Side-chain swaps in a minibinder against an N-acetyltransferase

The target was an N-acetyltransferase from a Clostridiales bacterium.

Target sequence: MDEVSIEFKGNKSVAFVGDSEIGVCEFNVLDGKWIIVHTEVNSNYRGSGIAKKLLDRVVAEARNKNIKIIPKCEYAIKVMVGKNEYSDVIE

Starting binder sequence: DEEDEEEETQFEKRLYVLYRLRRFIERAIARGNAYATGLRASIEKDIAELEARYRAFLARKAARKRAQQ

Backbone model:
Amino acid sequence: MDEVSIEFKGNKSVAFVGDSEIGVCEFNVLDGKWIIVHTEVNSNYRGSGIAKKLLDRVVAEARNKNIKIIPKCEYAIKVMVGKNEYSDVIE
Amino acid sequence: DEEDEEEETQFEKRLYVLYRLRRFIERAIARGNAYATGLRASIEKDIAELEARYRAFLARKAARKRAQQ
């Protein structure tokens, strides 16, 4: 099993296998809030929980900075909206 | 059925988010945020598209229910 690493890079979290980028969770900033606009994982790695790891890395960074998130992309809405786990970080 | 119920819930969650985002954009415009002014047309387009898809979904659901009777 290849090891996946998650890196936070300014406006996104990125998943790597070795040097290869295989997934991303990206946000835009509006008036101090983070709007999650895109989540994508390479089809060869889907079903492995990587999308959730990418999302949770963005969430962790937002929590550390005391920033609220608006989950606009479909994946982020499905995972975050109406869930107690994320109620502290959703705008 | 359960698939229809899940899909309906996802539409409702997405609409809820977009309506809240529109309000957030409108408040940012009122505060003088020039970037937010450029987002108004985009959010209205997103909402209109999602509302149309939701209406189509509800029509298909209603047609399936009638066919079961």
């Amino acid at each position: 099993m290849d090891e996946v690493s998650i890196e936070f890079k300014g406006n996104k979290s990125v998943a790597f296998v070795g040097d290869s980028e295989i997934g991303v969770c990206e946000f835009n900033v509006l008036d101090g809030k983070w709007i999650i606009v895109h989540t994508e994982v390479n089809s060869n790695y889907r079903g492995s929980g990587i999308a959730k790891k990418l999302l949770d890395r963005v969430v962790a960074e937002a929590r550390n900075k005391n920033i609220k998130i608006i989950p606009k992309c479909e994946y982020a809405i499905k995972v975050m909206v109406g869930k107690n786990e994320y109620s502290d970080v959703i705008e | 059925d359960e698939e229809d119920e899940e899909e309906e819930t996802q539409f409702e969650k997405r609409l809820y988010v977009l309506y809240r985002l529109r309000r957030f954009i409108e408040r940012a415009i009122a505060r003088g945020n020039a970037y937010a002014t450029g987002l108004r047309a985009s959010i209205e387009k997103d909402i209109a598209e999602l509302e149309a898809r939701y209406r189509a979904f509800l029509a298909r659901k209603a047609a399936r229910k009638r066919a079961q009777q």

All structures and effects on binding described here were predicted by computer, not measured.

The first mutant, I25L, was predicted to bind less strongly than the starting design, which remained the current lead. Ile25, on the binder's first helix, had only grazed target Leu30. Leucine is just as large but branches differently, so shape may have mattered, although the mutant could not be placed reliably enough to tell.

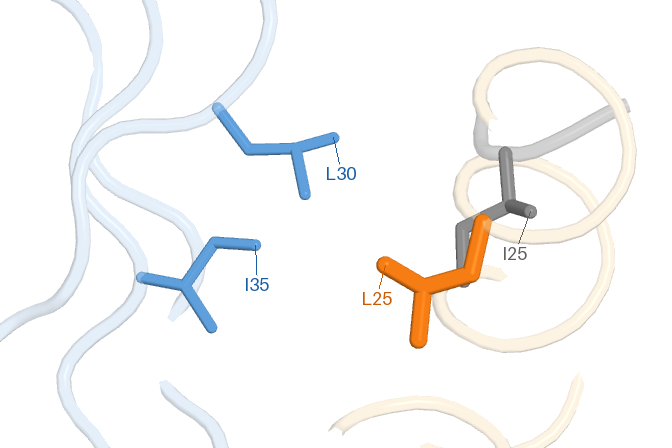
The I25L swap, with the old side chain in gray, the new one in orange and target Leu30 and Ile35 in blue. Each close-up shows one of several predicted models, with close polar atoms joined by dashes; the text follows the consensus of the predictions, so the two can differ.

Introducing R14L into the first helix sharply lowered the predicted affinity. Binder Arg14 had rested against target Glu74 and Ile77 and formed a salt bridge with that glutamate. Leucine cannot pair with a charge, which may be why no dependable complex emerged in this background.

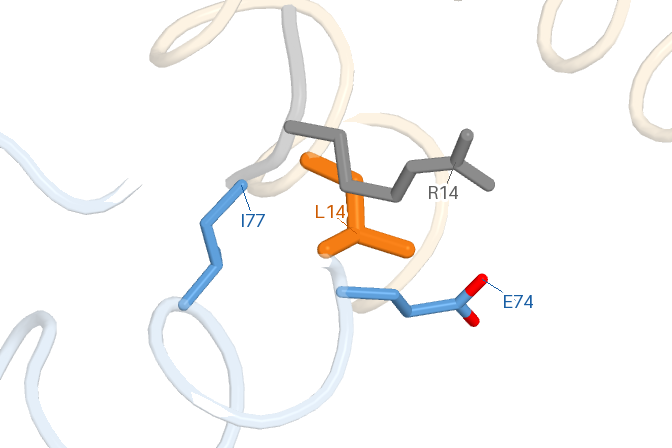
R14L beside target Glu74 and Ile77.

With L18R in place, the binder roughly matched the current lead in predicted binding, and the swap was not kept. Leu18, on the first helix, had lain against target Lys72. Arginine formed a salt bridge with target Glu74 but also brought its positive charge near Lys72, so attraction and repulsion may have cancelled.

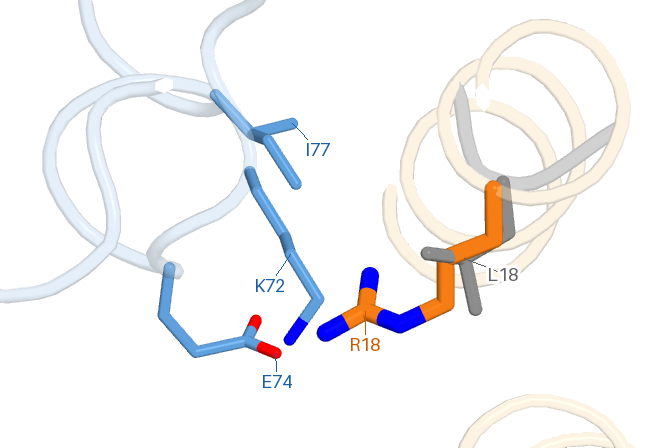
L18R among target Lys72, Glu74 and Ile77.

The computed effect of F24M was about neutral, leaving the current lead unchanged. Phe24, on the first helix, had nestled against target Leu30, Asp31, Lys33 and Ile70. Methionine kept all but the Asp31 contact, suggesting that a flexible nonpolar chain could stand in for the ring.

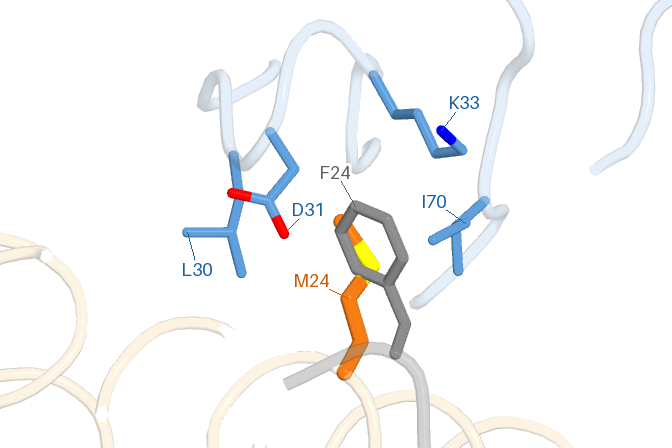
F24M with target Leu30, Asp31, Lys33 and Ile70.

The F24L mutant was predicted to bind far more strongly and became the current lead. Leucine touched the same target residues as phenylalanine had, while binder Arg27 gained a salt bridge with target Glu91. The smaller side chain may have let the helix settle in a way that brought these charges together.

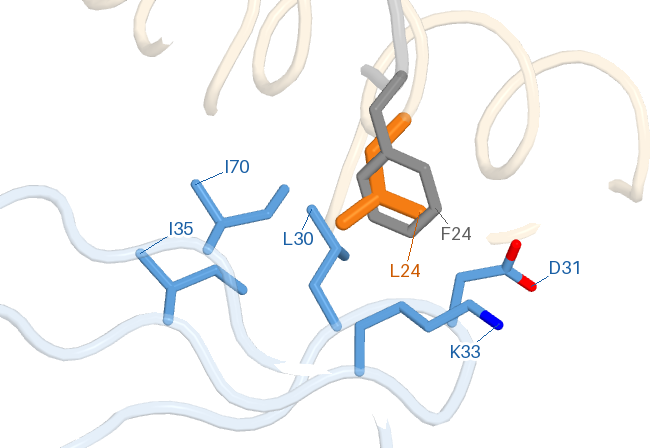
F24L with target Leu30, Asp31, Lys33, Ile35 and Ile70.

Introducing K13T into this new lead greatly reduced its predicted affinity. Lys13, on the first helix, had leaned on target Val81 and donated a hydrogen bond to its backbone, despite the like charge of target Lys83 nearby. Threonine still touched Val81 but lost the hydrogen bond, probably for lack of reach. Binder Leu24 also parted from target Asp31 and Lys33, and the binder's Arg27 salt bridge disappeared.

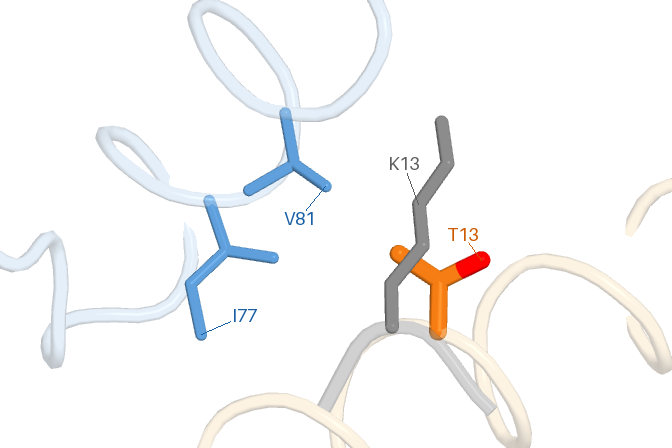
K13T near target Ile77 and Val81.

With K13T/V17G in place, the binder fell far below the current lead in modelled binding. Besides removing the lysine, this mutant stripped the side chain from first-helix Val17, which had contacted target Pro71. Glycine also tends to destabilize helices. No reliable complex was obtained, but K13T alone had already been damaging, so the cost of V17G remained unclear.

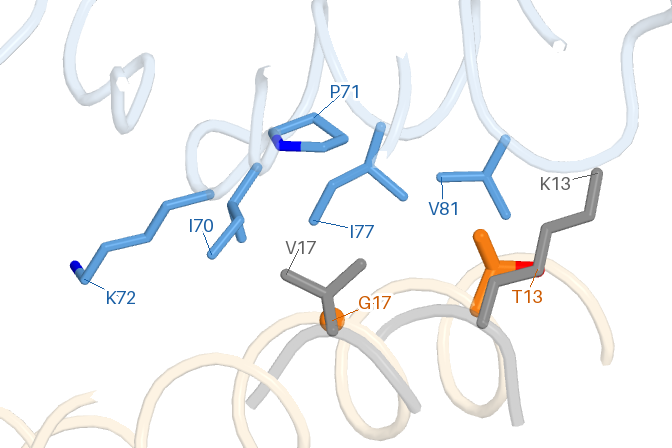
K13T/V17G with target Ile70, Pro71, Lys72, Ile77 and Val81.

The predicted effect of R14L/I43T was an improvement, and this mutant became the current lead. Binder Leu14 gave up the salt bridge but fitted against target Glu74, Ile77 and Lys78, a reminder that charged residues also have nonpolar stems. On the second helix, Ile43 had made no lasting target contact, whereas Thr43 brushed target Lys72. Binder Val17 and Leu18 gained contacts with target Val81 and Ile77, respectively, and binder Asn33 formed a hydrogen bond to target Asp31. Meanwhile, binder Leu24 lost touch with target Leu30, Asp31 and Lys33. Since R14L had fared badly in the starting design, its value apparently depended on the rest of the binder.

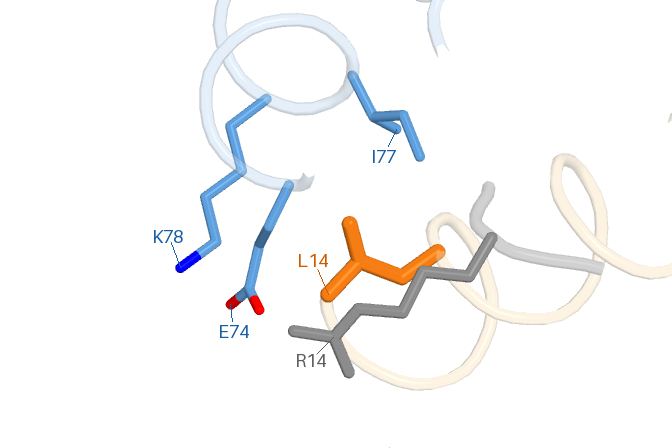
The R14L swap of R14L/I43T, with target Glu74, Ile77 and Lys78.

The L24F mutant, which restored the original ring, was predicted to bind more strongly than the current lead and replaced it. Leu24 had been left only skimming target Ile70. Phenylalanine reached target Leu30, Lys33 and Ile70, and binder Ala36 also met Leu30. The preference at position 24 had thus reversed, perhaps because R14L/I43T had opened a gap that the larger side chain filled better.

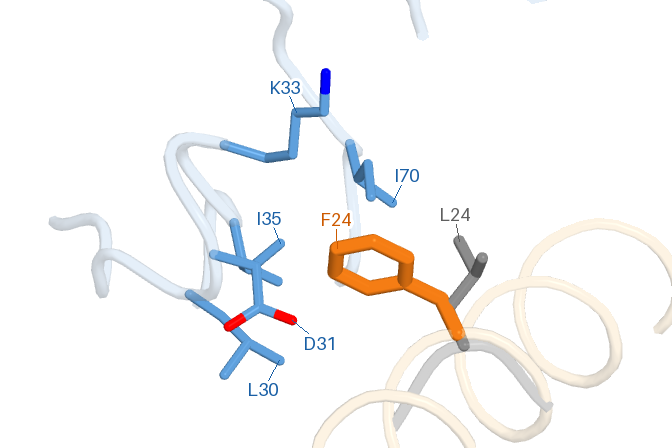
L24F with target Leu30, Asp31, Lys33, Ile35 and Ile70.

Introducing Q10E left the predicted affinity about the same, and the swap was dropped. At this first-helix position, glutamine and glutamate alike made only glancing contact with target Lys78. The new negative charge formed no salt bridge, perhaps being too peripheral.

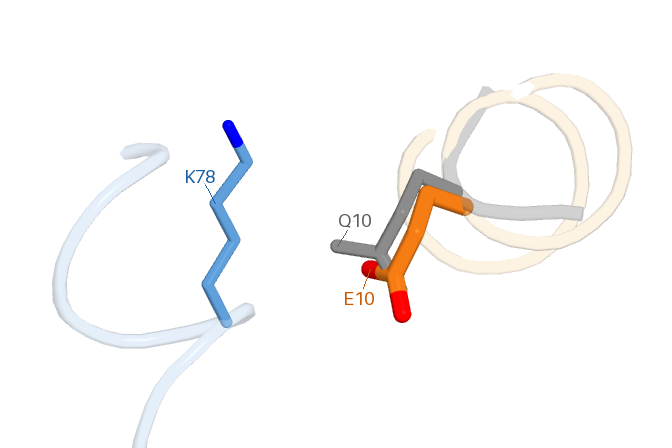
Q10E near target Lys78.

Carrying N33R/R60E, the binder was predicted to underperform the current lead by a wide margin. Asn33, in the loop between the binder's helices, had hydrogen-bonded to target Asp31, while Arg60 on the second helix had no regular partner on the target. Losing the loop's bond was a plausible cause, but the mutant's placement was uncertain, and the charge reversal could also have contributed.

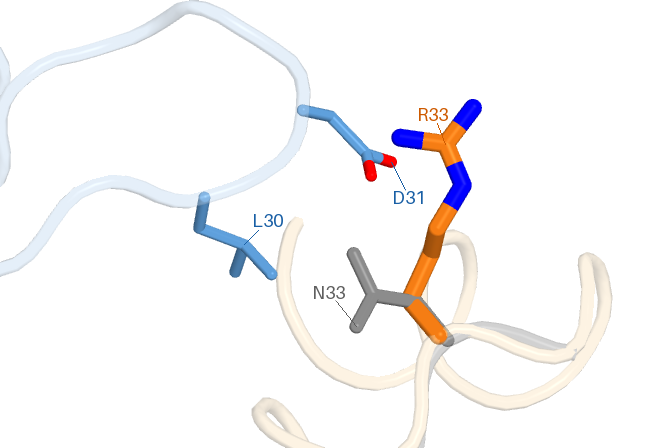
The N33R swap of N33R/R60E, laid onto the earlier design's pose, with target Leu30 and Asp31.

Judged against the current lead, the computed effect of R31K was roughly neutral, and arginine stayed. Either side chain formed a salt bridge from the end of the first helix to target Asp31, suggesting that the positive charge mattered more than its carrier. Binder Leu39 lost its contact with target Leu30 at no evident cost.

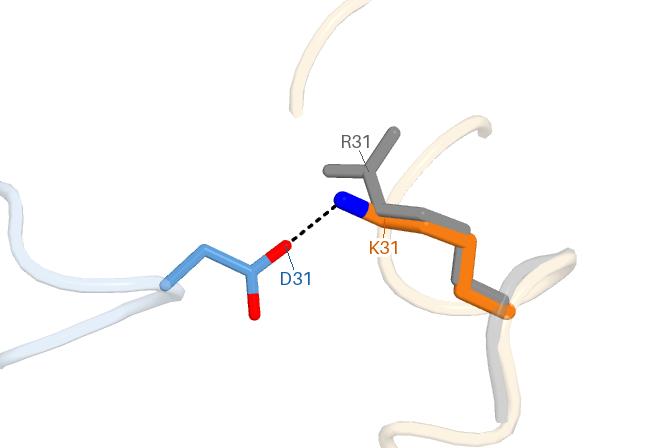
R31K beside target Asp31.

The L21A mutant was predicted to bind far less strongly than the current lead. Leu21, on the first helix, had sat among target Ile35, Ile70 and Lys72, whereas alanine scarcely reached the latter two. Binder Leu39 traded target Leu30, Ile35 and Lys72 for Asn28. New contacts from binder Arg20 to the backbone of target Glu91, and from binder Phe24 to target Ile35, did not compensate. Alanine probably left the hydrophobic center of the interface underfilled.

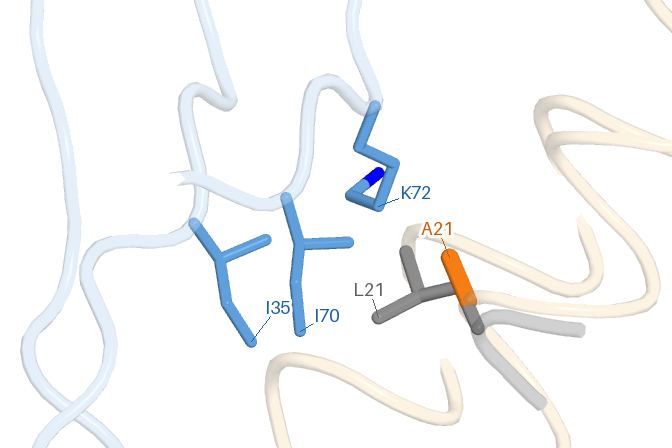
L21A with target Ile35, Ile70 and Lys72.

Introducing Q10E/E51Q caused a steep drop in predicted affinity. Binder Gln10 had only brushed target Lys78, and Glu51, on the second helix, had no consistent target contact. Q10E alone had been neutral, which pointed to E51Q or the combination. The mutant had no well-defined placement, and the contacts did not explain the result.

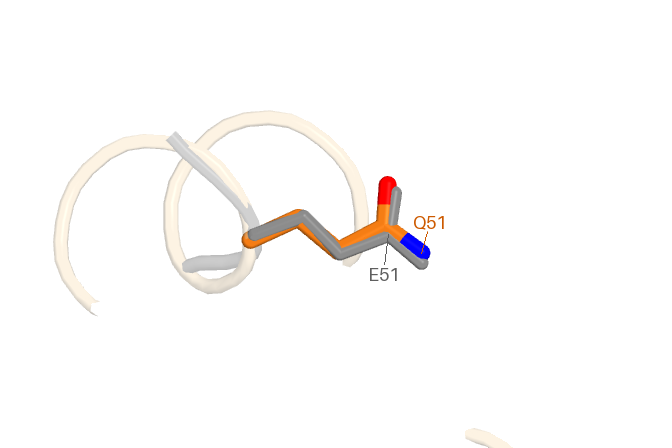
The E51Q swap of Q10E/E51Q, laid onto the earlier design's pose, with no target residue close enough to draw.

With N33R alone in place, the binder trailed far behind the current lead in predicted binding. The loop's hydrogen bond to target Asp31 vanished, arginine found no stable partner, and the binder sat differently on the target. Although arginine's charge would seem to suit an aspartate, the short asparagine probably offered the geometry this spot needed. The loop swap was therefore harmful even without R60E.

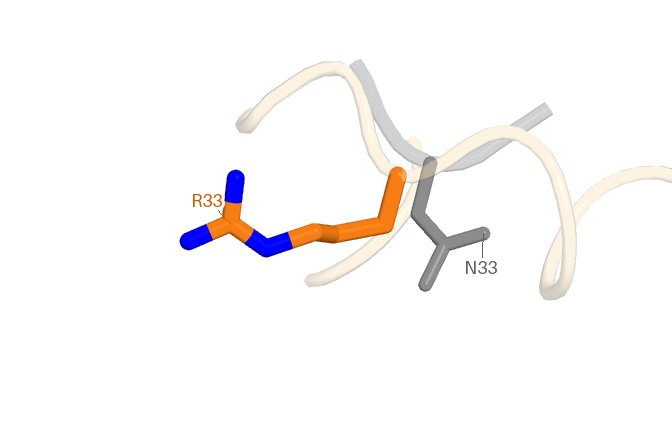
N33R, with the old binder laid onto the new pose and no target residue close enough to draw.

The modelled effect of F24V/L39A on binding was a large reduction. Binder Phe24 had covered target Leu30, Lys33 and Ile70, while Leu39 on the second helix had met target Leu30, Ile35 and Lys72. No trustworthy complex was predicted. Shrinking both side chains probably removed too much nonpolar surface, though neither swap could be blamed individually.

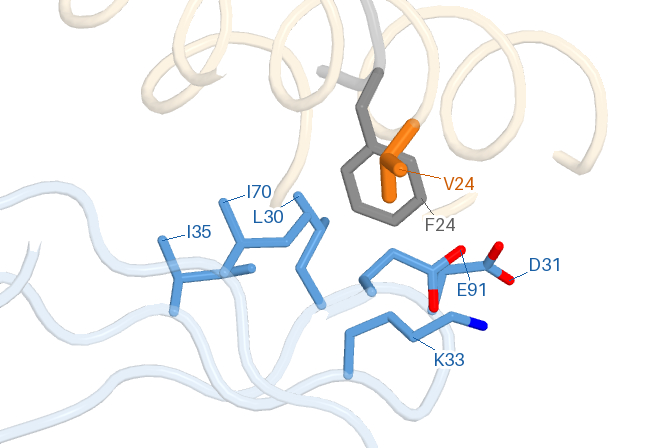
The F24V swap of F24V/L39A, with target Leu30, Asp31, Lys33, Ile35, Ile70 and Glu91.

The E49D/L50I mutant was predicted to bind about as strongly as the current lead and was not adopted. Neither second-helix position had steadily engaged the target before. Asp49 now lay near the like charge of target Glu74, Ile50 just grazed that residue, and binder Leu14 lost contact with target Lys78. These changes at the rim seemed to matter little overall.

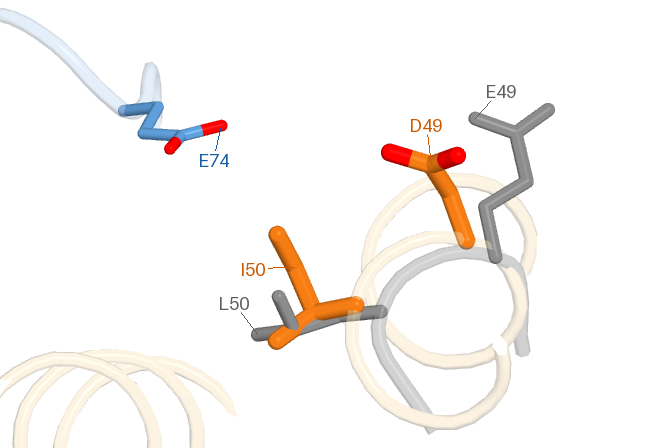
E49D/L50I near target Glu74.

The best design was the lead produced by L24F, with predicted binding far better than at the start. Because position 24 had returned to phenylalanine, its only net swaps were R14L/I43T.

Final binder sequence: DEEDEEEETQFEKLLYVLYRLRRFIERAIARGNAYATGLRASTEKDIAELEARYRAFLARKAARKRAQQ

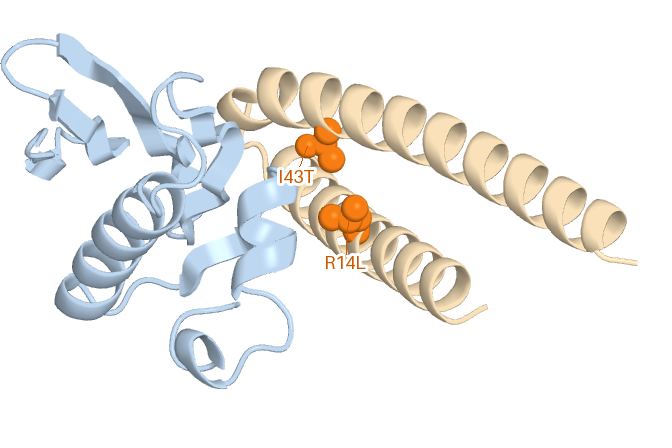
The final complex, with the target in pale blue, the binder in pale orange and the side chains changed by R14L/I43T as orange spheres.

For this target, the predictions favored a core of sizeable nonpolar side chains. Binder Leu21, Phe24 and Leu39 covered the strand surface formed by target Leu30, Ile35 and Ile70, with the small binder residues Ala28 and Ala36 against Leu30. Position 24 accepted phenylalanine, leucine or methionine, and the best choice depended on the other swaps. Binder Leu14, Val17 and Leu18 extended the core around target Ile77. Leu14 was favored only alongside Thr43: I43T was all that separated the final design from the poorly rated R14L mutant, although its faint target contact did not explain why.

Around that core, the predictions favored well-placed polar groups on the binder: a long lysine at position 13 beside target Val81, a positive charge at 31 and a short asparagine at 33 for target Asp31. Binder Asp46 and Arg53, which were never varied, formed salt bridges with target Lys72 and Glu74, respectively. The predictions argued against shortening binder Lys13 to threonine, cutting Leu21 back to alanine, shrinking Phe24 and Leu39 together, replacing Asn33 with arginine, or combining Q10E with E51Q. Simply adding a charge near an opposite one on the target brought no predicted gain.